# Fitting a nanobody to an HMA2 domain-containing protein

The starting design is a nanobody (VHH) of 122 residues, modelled against an HMA2 domain-containing protein from Anaerobiospirillum. Every structure here is computed, and every effect on binding comes from calculation rather than experiment.

Target: MSLLKSLIPAKTKANYIVSQVEVASLIPGRLRVICKALKTDADLRRQVEEQLQSVGAISSYKINDITGSVLIHYETEKVSKDKFLTELLLLAHEKLHKARA

Starting nanobody: QVQLVESGGGSVQAGGSLRLSCAASGSGFTIEIVGWYRQAPGKQRELVAAINSRGSTNYADFVKGRFTISRDNAKNTVYLQMNSLKPEDTAVYYCKAMIRPNSGYTEVIAYWGQGTQVTVSS

This is the structural model for those sequences.
Amino acid sequence: MSLLKSLIPAKTKANYIVSQVEVASLIPGRLRVICKALKTDADLRRQVEEQLQSVGAISSYKINDITGSVLIHYETEKVSKDKFLTELLLLAHEKLHKARA
Amino acid sequence: QVQLVESGGGSVQAGGSLRLSCAASGSGFTIEIVGWYRQAPGKQRELVAAINSRGSTNYADFVKGRFTISRDNAKNTVYLQMNSLKPEDTAVYYCKAMIRPNSGYTEVIAYWGQGTQVTVSS
């Protein structure tokens, strides 16, 4: 059993992830981000996939390692039950709104 | 095309045991993670246990060591051994798998089983 999965607070993880990406779009149930590091860092890709796979509200994801694009579909009615996803979406919305202001 | 089939549910007295199975049908895919969820009447579906492709497991706090999740990759089957069952464990149990097709440039997709009833009487 890995000891690492529960030690990092959900808000801290979400803040770190959002600081590392560009938010390309966000609509209800669908988030797209660009993370250029995914193009060259296989260990990062593995870590991102493990995090996404652990989130119960996520219904699918796709990583394009040529462009660094990560497309995430999620069940909007289940977001409030997942602290990580709640924080991630809040921060992504704020970042996208700021970029357009 | 992937189909998940749960089995092993049923009725048992408090303190008893049941073993649930979740078998994925089809070929040409890798199962990345499987989770067991449960839903009691009038309540939200909640995670019970999950196991990833490397065998790492995660359990809900209410499990308290009573359940064990395991995986047989040769059979594309995940098991939930439930011991020391309590009436509070009464629910429909669902498996969820996140699945990657083996070929091509692919999206990882969640599939849900239809559910199996577990009833624990006092």

Numbering runs sequentially along each chain, not by an antibody scheme. The binder's CDR3 lies along a target strand, where its V108 and A110 form backbone hydrogen bonds with the target's Y61 and S59. Its M98 rests on the target's Q53 and Y61, while CDR1 and CDR2 meet the helical stretch from R46 to Q53.

Each candidate carries one substitution and is compared with the parent, the best design up to that point.

## 1. Y105→L

The binder's Y105, in CDR3, rests against the target's K62 and N64. True or false: Y105→L would cost the binder some of its binding?

Prediction: False; binding is largely retained, and the parent stays. Leucine makes no lasting contact, which suggests that the tyrosine's packing contributes little.

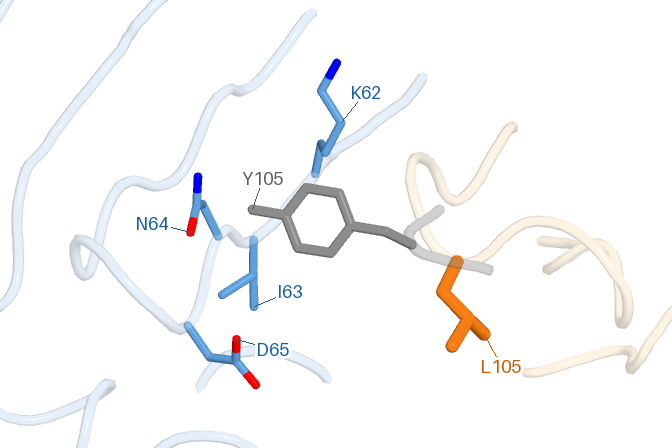
Y105→L near target K62, I63, N64 and D65, with the old side chain gray, the new one orange and target residues blue. In every panel, a dashed line is a polar contact in that particular model; the description keeps to bonds found in a majority of the models.

## 2. A110→L

The binder's A110, in CDR3, touches the target's S59 and pairs with its backbone. What would you expect from A110→L?

Prediction: Expect much weaker binding, so the parent is kept. The candidate has no reliable modelled placement. Backbone pairing holds the chains close, probably leaving too little room for leucine.

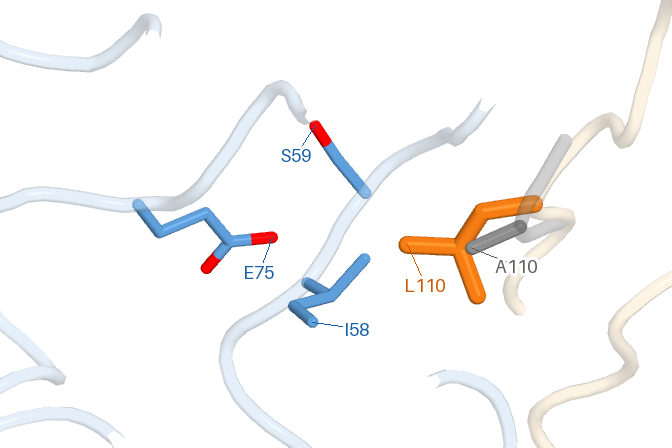
A110→L, laid onto the parent's pose, near target I58, S59 and E75.

## 3. R100→Y

In CDR3, the binder's R100 forms a salt bridge with the target's E49 but also lies near the target's positive R45. Does R100→Y enhance binding?

Prediction: No, it greatly reduces binding and is discarded. No convincing pose emerges. Tyrosine removes the like-charge pairing but cannot form the salt bridge, which may be part of the cost.

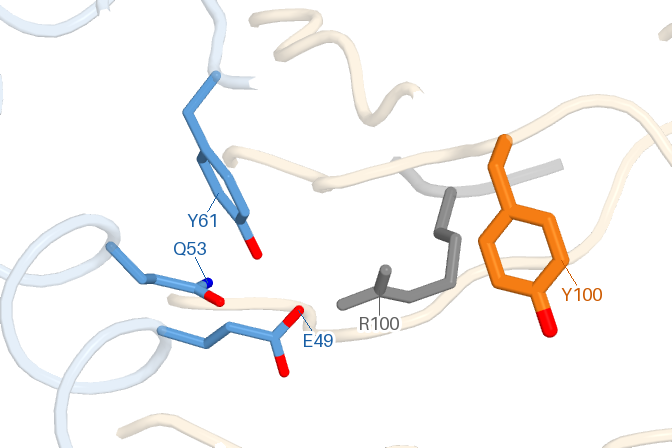
R100→Y beside target E49, Q53 and Y61.

## 4. R100→K

Lysine keeps the positive charge that the binder's R100 presents to the target's E49. Could R100→K give a tighter hold?

Prediction: No, a looser hold, and arginine stays. The lysine finds no steady partner, and the binder's E32 now lies near the similarly negative E49. Arginine's longer reach and broader charged tip may matter here.

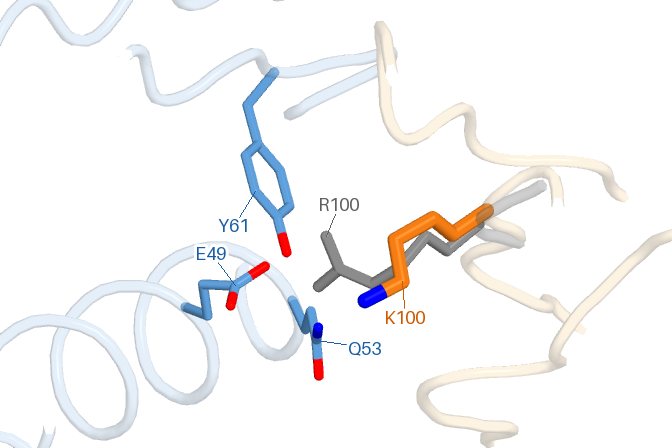
R100→K beside target E49, Q53 and Y61.

## 5. A110→G

Glycine removes the methyl group from the binder's A110, which lies against the target's S59. True or false: A110→G would cost some binding?

Prediction: False; it gains binding and becomes the parent. The packing on S59 disappears, but the backbone hydrogen bond survives. Together with the leucine result, this suggests a cramped spot where the strands pair best without a side chain.

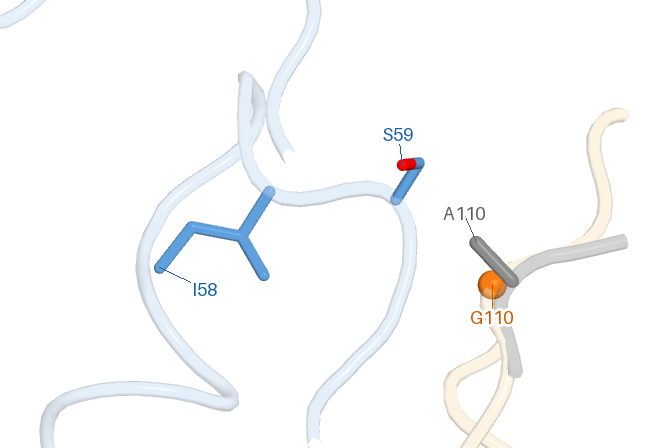
A110→G beside target I58 and S59.

## 6. R100→H

In this parent, the binder's R100 bridges to the target's E49 and hydrogen-bonds to its Y61. What would you expect from R100→H?

Prediction: Expect far weaker binding, so it is not adopted. The complex cannot be modelled with confidence. Histidine is shorter and mostly uncharged at neutral pH, so it probably replaces arginine's interactions poorly.

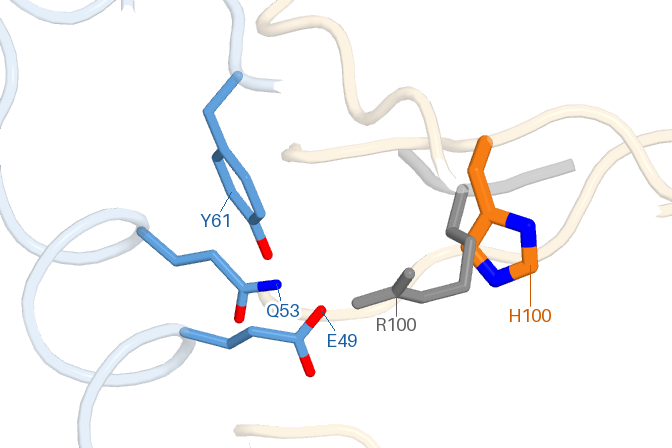
R100→H beside target E49, Q53 and Y61.

## 7. Y105→L

With G110 in place, the binder's Y105 has no persistent target contact. Does Y105→L enhance binding in this setting?

Prediction: No, binding is essentially unaltered, and tyrosine stays. Leucine also remains clear of the target, consistent with a side chain that contributes little to the interface.

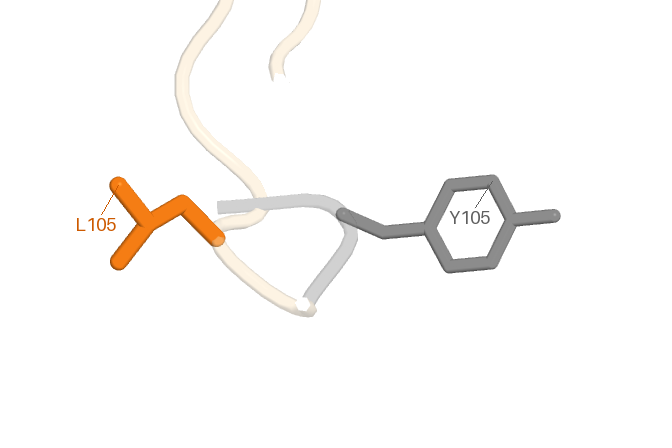
Y105→L, with the old binder laid onto the new pose and no target residue close enough to draw.

## 8. G104→D

The binder's G104, in CDR3, makes no steady contact with the target. Could G104→D give a tighter hold?

Prediction: Yes, a tighter hold, and this candidate becomes the parent. The aspartate forms a salt bridge with the target's K62. The binder's T106 now packs on K62 and pairs with the backbone of I63, while the binder's E107 loses its hydrogen bond to S60 and its packing on K62. The new charge pair and extended strand pairing probably outweigh those losses.

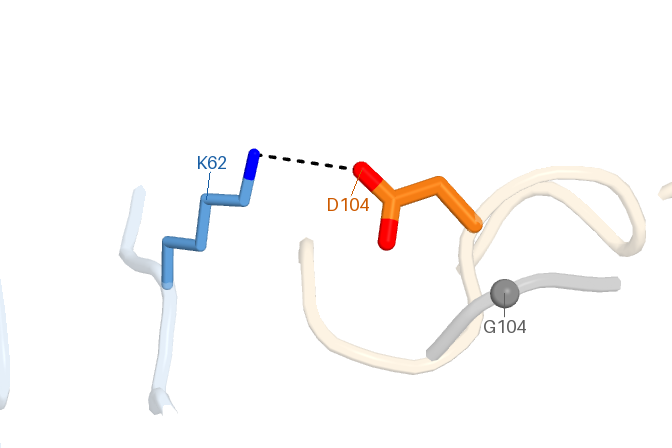
G104→D beside target K62.

## 9. N52→E

The binder's N52, in CDR2, has no regular partner on the target. True or false: N52→E would cost some binding?

Prediction: True, binding weakens, and asparagine is kept. The glutamate sits close to the target's E50, so repulsion between negative charges is the likely cause.

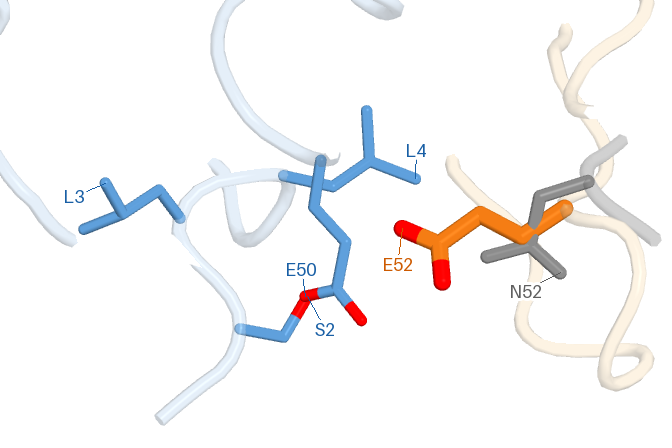
N52→E near target S2, L3, L4 and E50.

## 10. R100→Q

The binder's R100 still forms its salt bridge with the target's E49. What would you expect from R100→Q?

Prediction: Expect much weaker binding; the parent stands. No dependable pose is found. Glutamine can donate hydrogen bonds, but it lacks both the charge and the length of arginine, which may explain the drop.

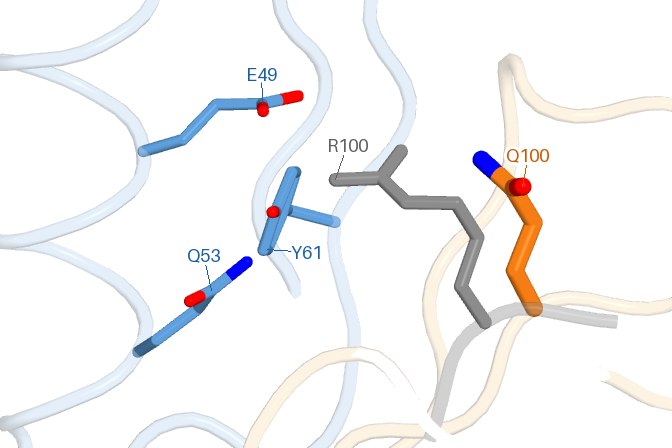
R100→Q beside target E49, Q53 and Y61.

## 11. R100→K

The parent now carries D104 and G110, with its R100 paired to the target's E49. Does R100→K enhance binding here?

Prediction: No, it sharply reduces binding and is set aside. This time lysine does form the salt bridge, so the contacts do not explain the loss. A charge pair alone apparently cannot reproduce what arginine provides.

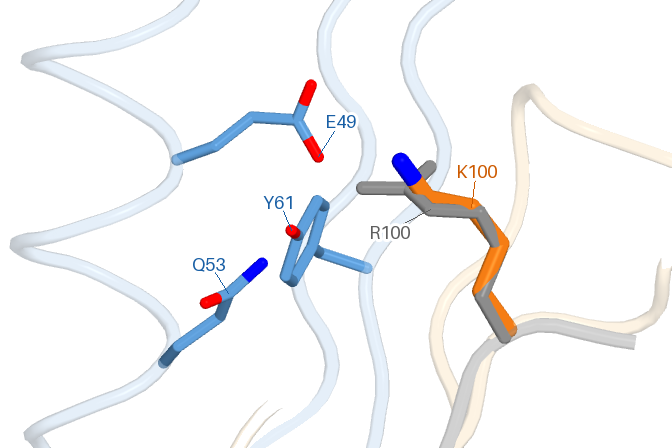
R100→K in the D104 parent, beside target E49, Q53 and Y61.

## 12. K96→W

The binder's K96, in CDR3, hydrogen-bonds to the backbone of the target's loop at G56 and I58. Could K96→W give a tighter hold?

Prediction: No, a looser hold, so lysine remains. Tryptophan packs on the target's S54 and G56, but the hydrogen bonds vanish, as does the packing of binder T106 on target K62. The loop's backbone oxygens seem better served by an amino group than by a large ring.

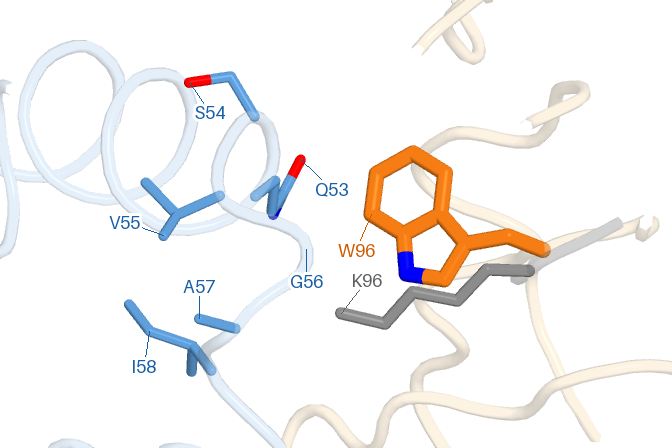
K96→W beside target Q53, S54, V55, G56, A57 and I58.

## 13. E32→Q

The binder's E32, in CDR1, leans on the target's Q53. True or false: E32→Q would cost some binding?

Prediction: False; binding stays about level, and the parent is unchanged. Glutamine has nearly the same shape and touches Q53 too, so the charge appears to matter little.

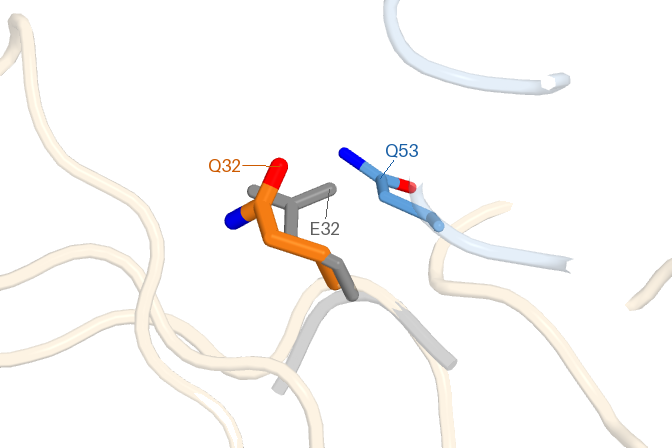
E32→Q beside target Q53.

## 14. V108→L

In CDR3, the binder's V108 packs on the target's Y61 and pairs with its backbone. What would you expect from V108→L?

Prediction: Expect far weaker binding, so valine stays. The candidate's placement is too uncertain to read contacts from. Leucine is longer and less inclined to form strands, and either property could disturb a snug pairing.

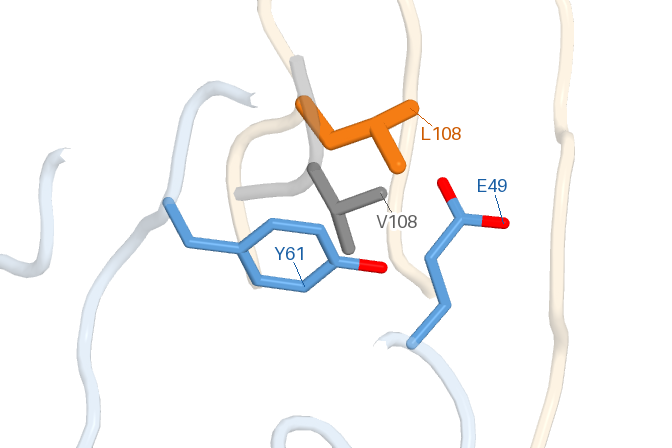
V108→L near target E49 and Y61.

## 15. I33→Y

The binder's I33, in CDR1, sits against Q53 on the target's helix. Does I33→Y enhance binding?

Prediction: Yes, it enhances binding, and this candidate takes over as parent. Tyrosine touches both Q53 and S54, although the binder's E32 loses its contact with Q53. The ring probably helps by covering more of the helix surface.

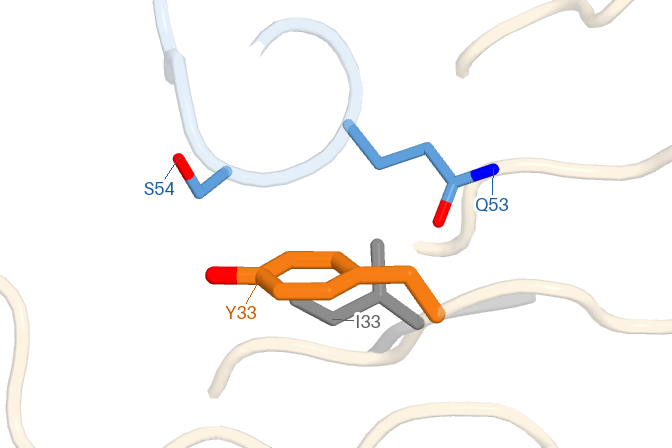
I33→Y beside target Q53 and S54.

## 16. Y33→W

The binder's Y33 now spans the target's Q53 and S54. Could Y33→W give a tighter hold?

Prediction: No, the hold stays similar, and tyrosine is retained. Tryptophan covers the same residues. Either ring seems sufficient, with no evident benefit from the extra bulk.

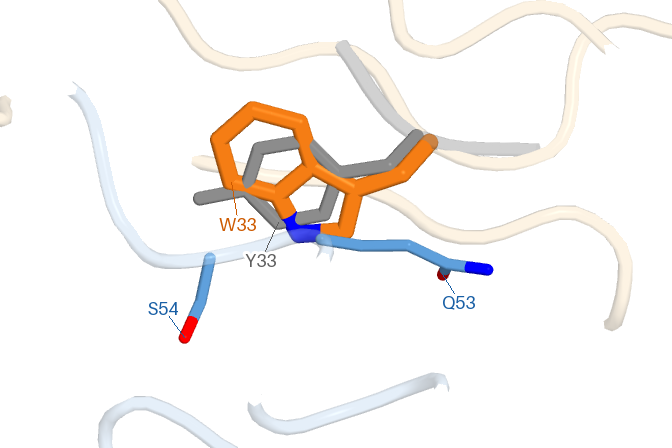
Y33→W beside target Q53 and S54.

## 17. R100→P

With Y33 in the parent, the binder's R100 continues to pair with the target's E49. True or false: R100→P would cost some binding?

Prediction: True, binding falls, and the substitution is dropped. Proline has no steady target contact, and the salt bridge from binder D104 to target K62 also disappears. Besides removing arginine's interactions, proline may reshape the CDR3 loop.

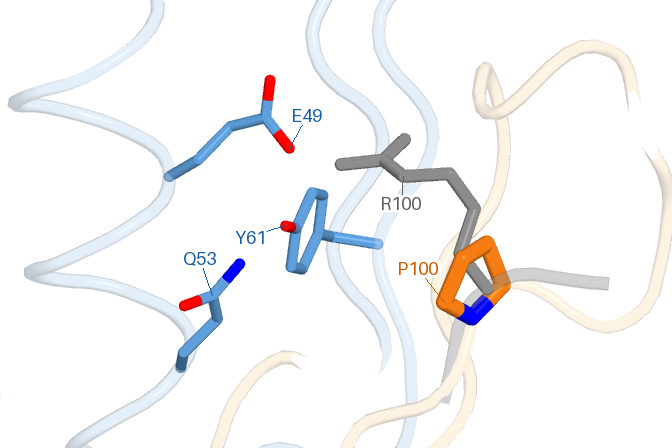
R100→P near target E49, Q53 and Y61.

## 18. V108→S

Serine would put a smaller, polar side chain where the binder's V108 meets the target's Y61. What would you expect from V108→S?

Prediction: Expect weaker binding, so the parent is kept. Serine preserves the backbone pairing and still touches Y61. Elsewhere, binder Y105 gains a hydrogen bond to target D65, and binder R54 stops packing on target R46. The contacts leave the cause unclear, but with leucine also worse, valine's compact, branched, nonpolar shape seems to fit best.

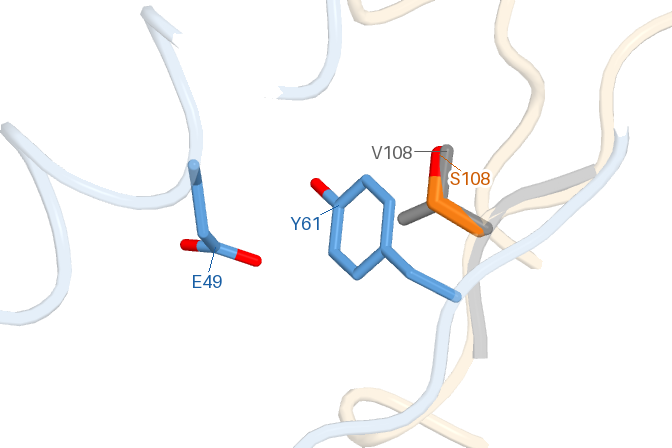
V108→S near target E49 and Y61.

## The resulting design

The best design combines A110→G, G104→D and I33→Y. It has a confidently modelled interface and is predicted to bind far better than the starting nanobody.

Final nanobody: QVQLVESGGGSVQAGGSLRLSCAASGSGFTIEYVGWYRQAPGKQRELVAAINSRGSTNYADFVKGRFTISRDNAKNTVYLQMNSLKPEDTAVYYCKAMIRPNSDYTEVIGYWGQGTQVTVSS

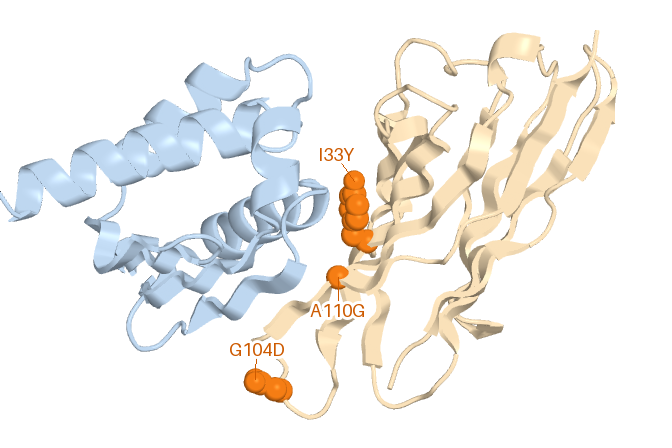
The final complex, with the target pale blue, the binder pale orange and side chains that differ from the start as orange spheres.

## What this target wants from a binder

The predictions favor a CDR3 that pairs with the target's strand, with binder T106, V108 and G110 meeting the backbones of I63, Y61 and S59. Glycine does best of the residues tried at 110, and valine at 108.

Around that strand, they favor specific polar partners on the binder: arginine at 100 for the target's E49, aspartate at 104 for K62, and lysine at 96 for the loop backbone at V55, G56 and I58. On the helix, they favor an aromatic ring at binder position 33, over Q53 and S54.

The model also has binder M98 on target Q53 and Y61, binder R54 bridging to E50, and framework Q44 against K81, though no candidate tests these. Binder positions 32 and 105 tolerate the substitutions tried.

The predictions argue against leucine at binder positions 108 or 110, serine at 108, tryptophan at 96 and a negative charge at 52, near the target's E50. They also disfavor every replacement tried for R100, even lysine.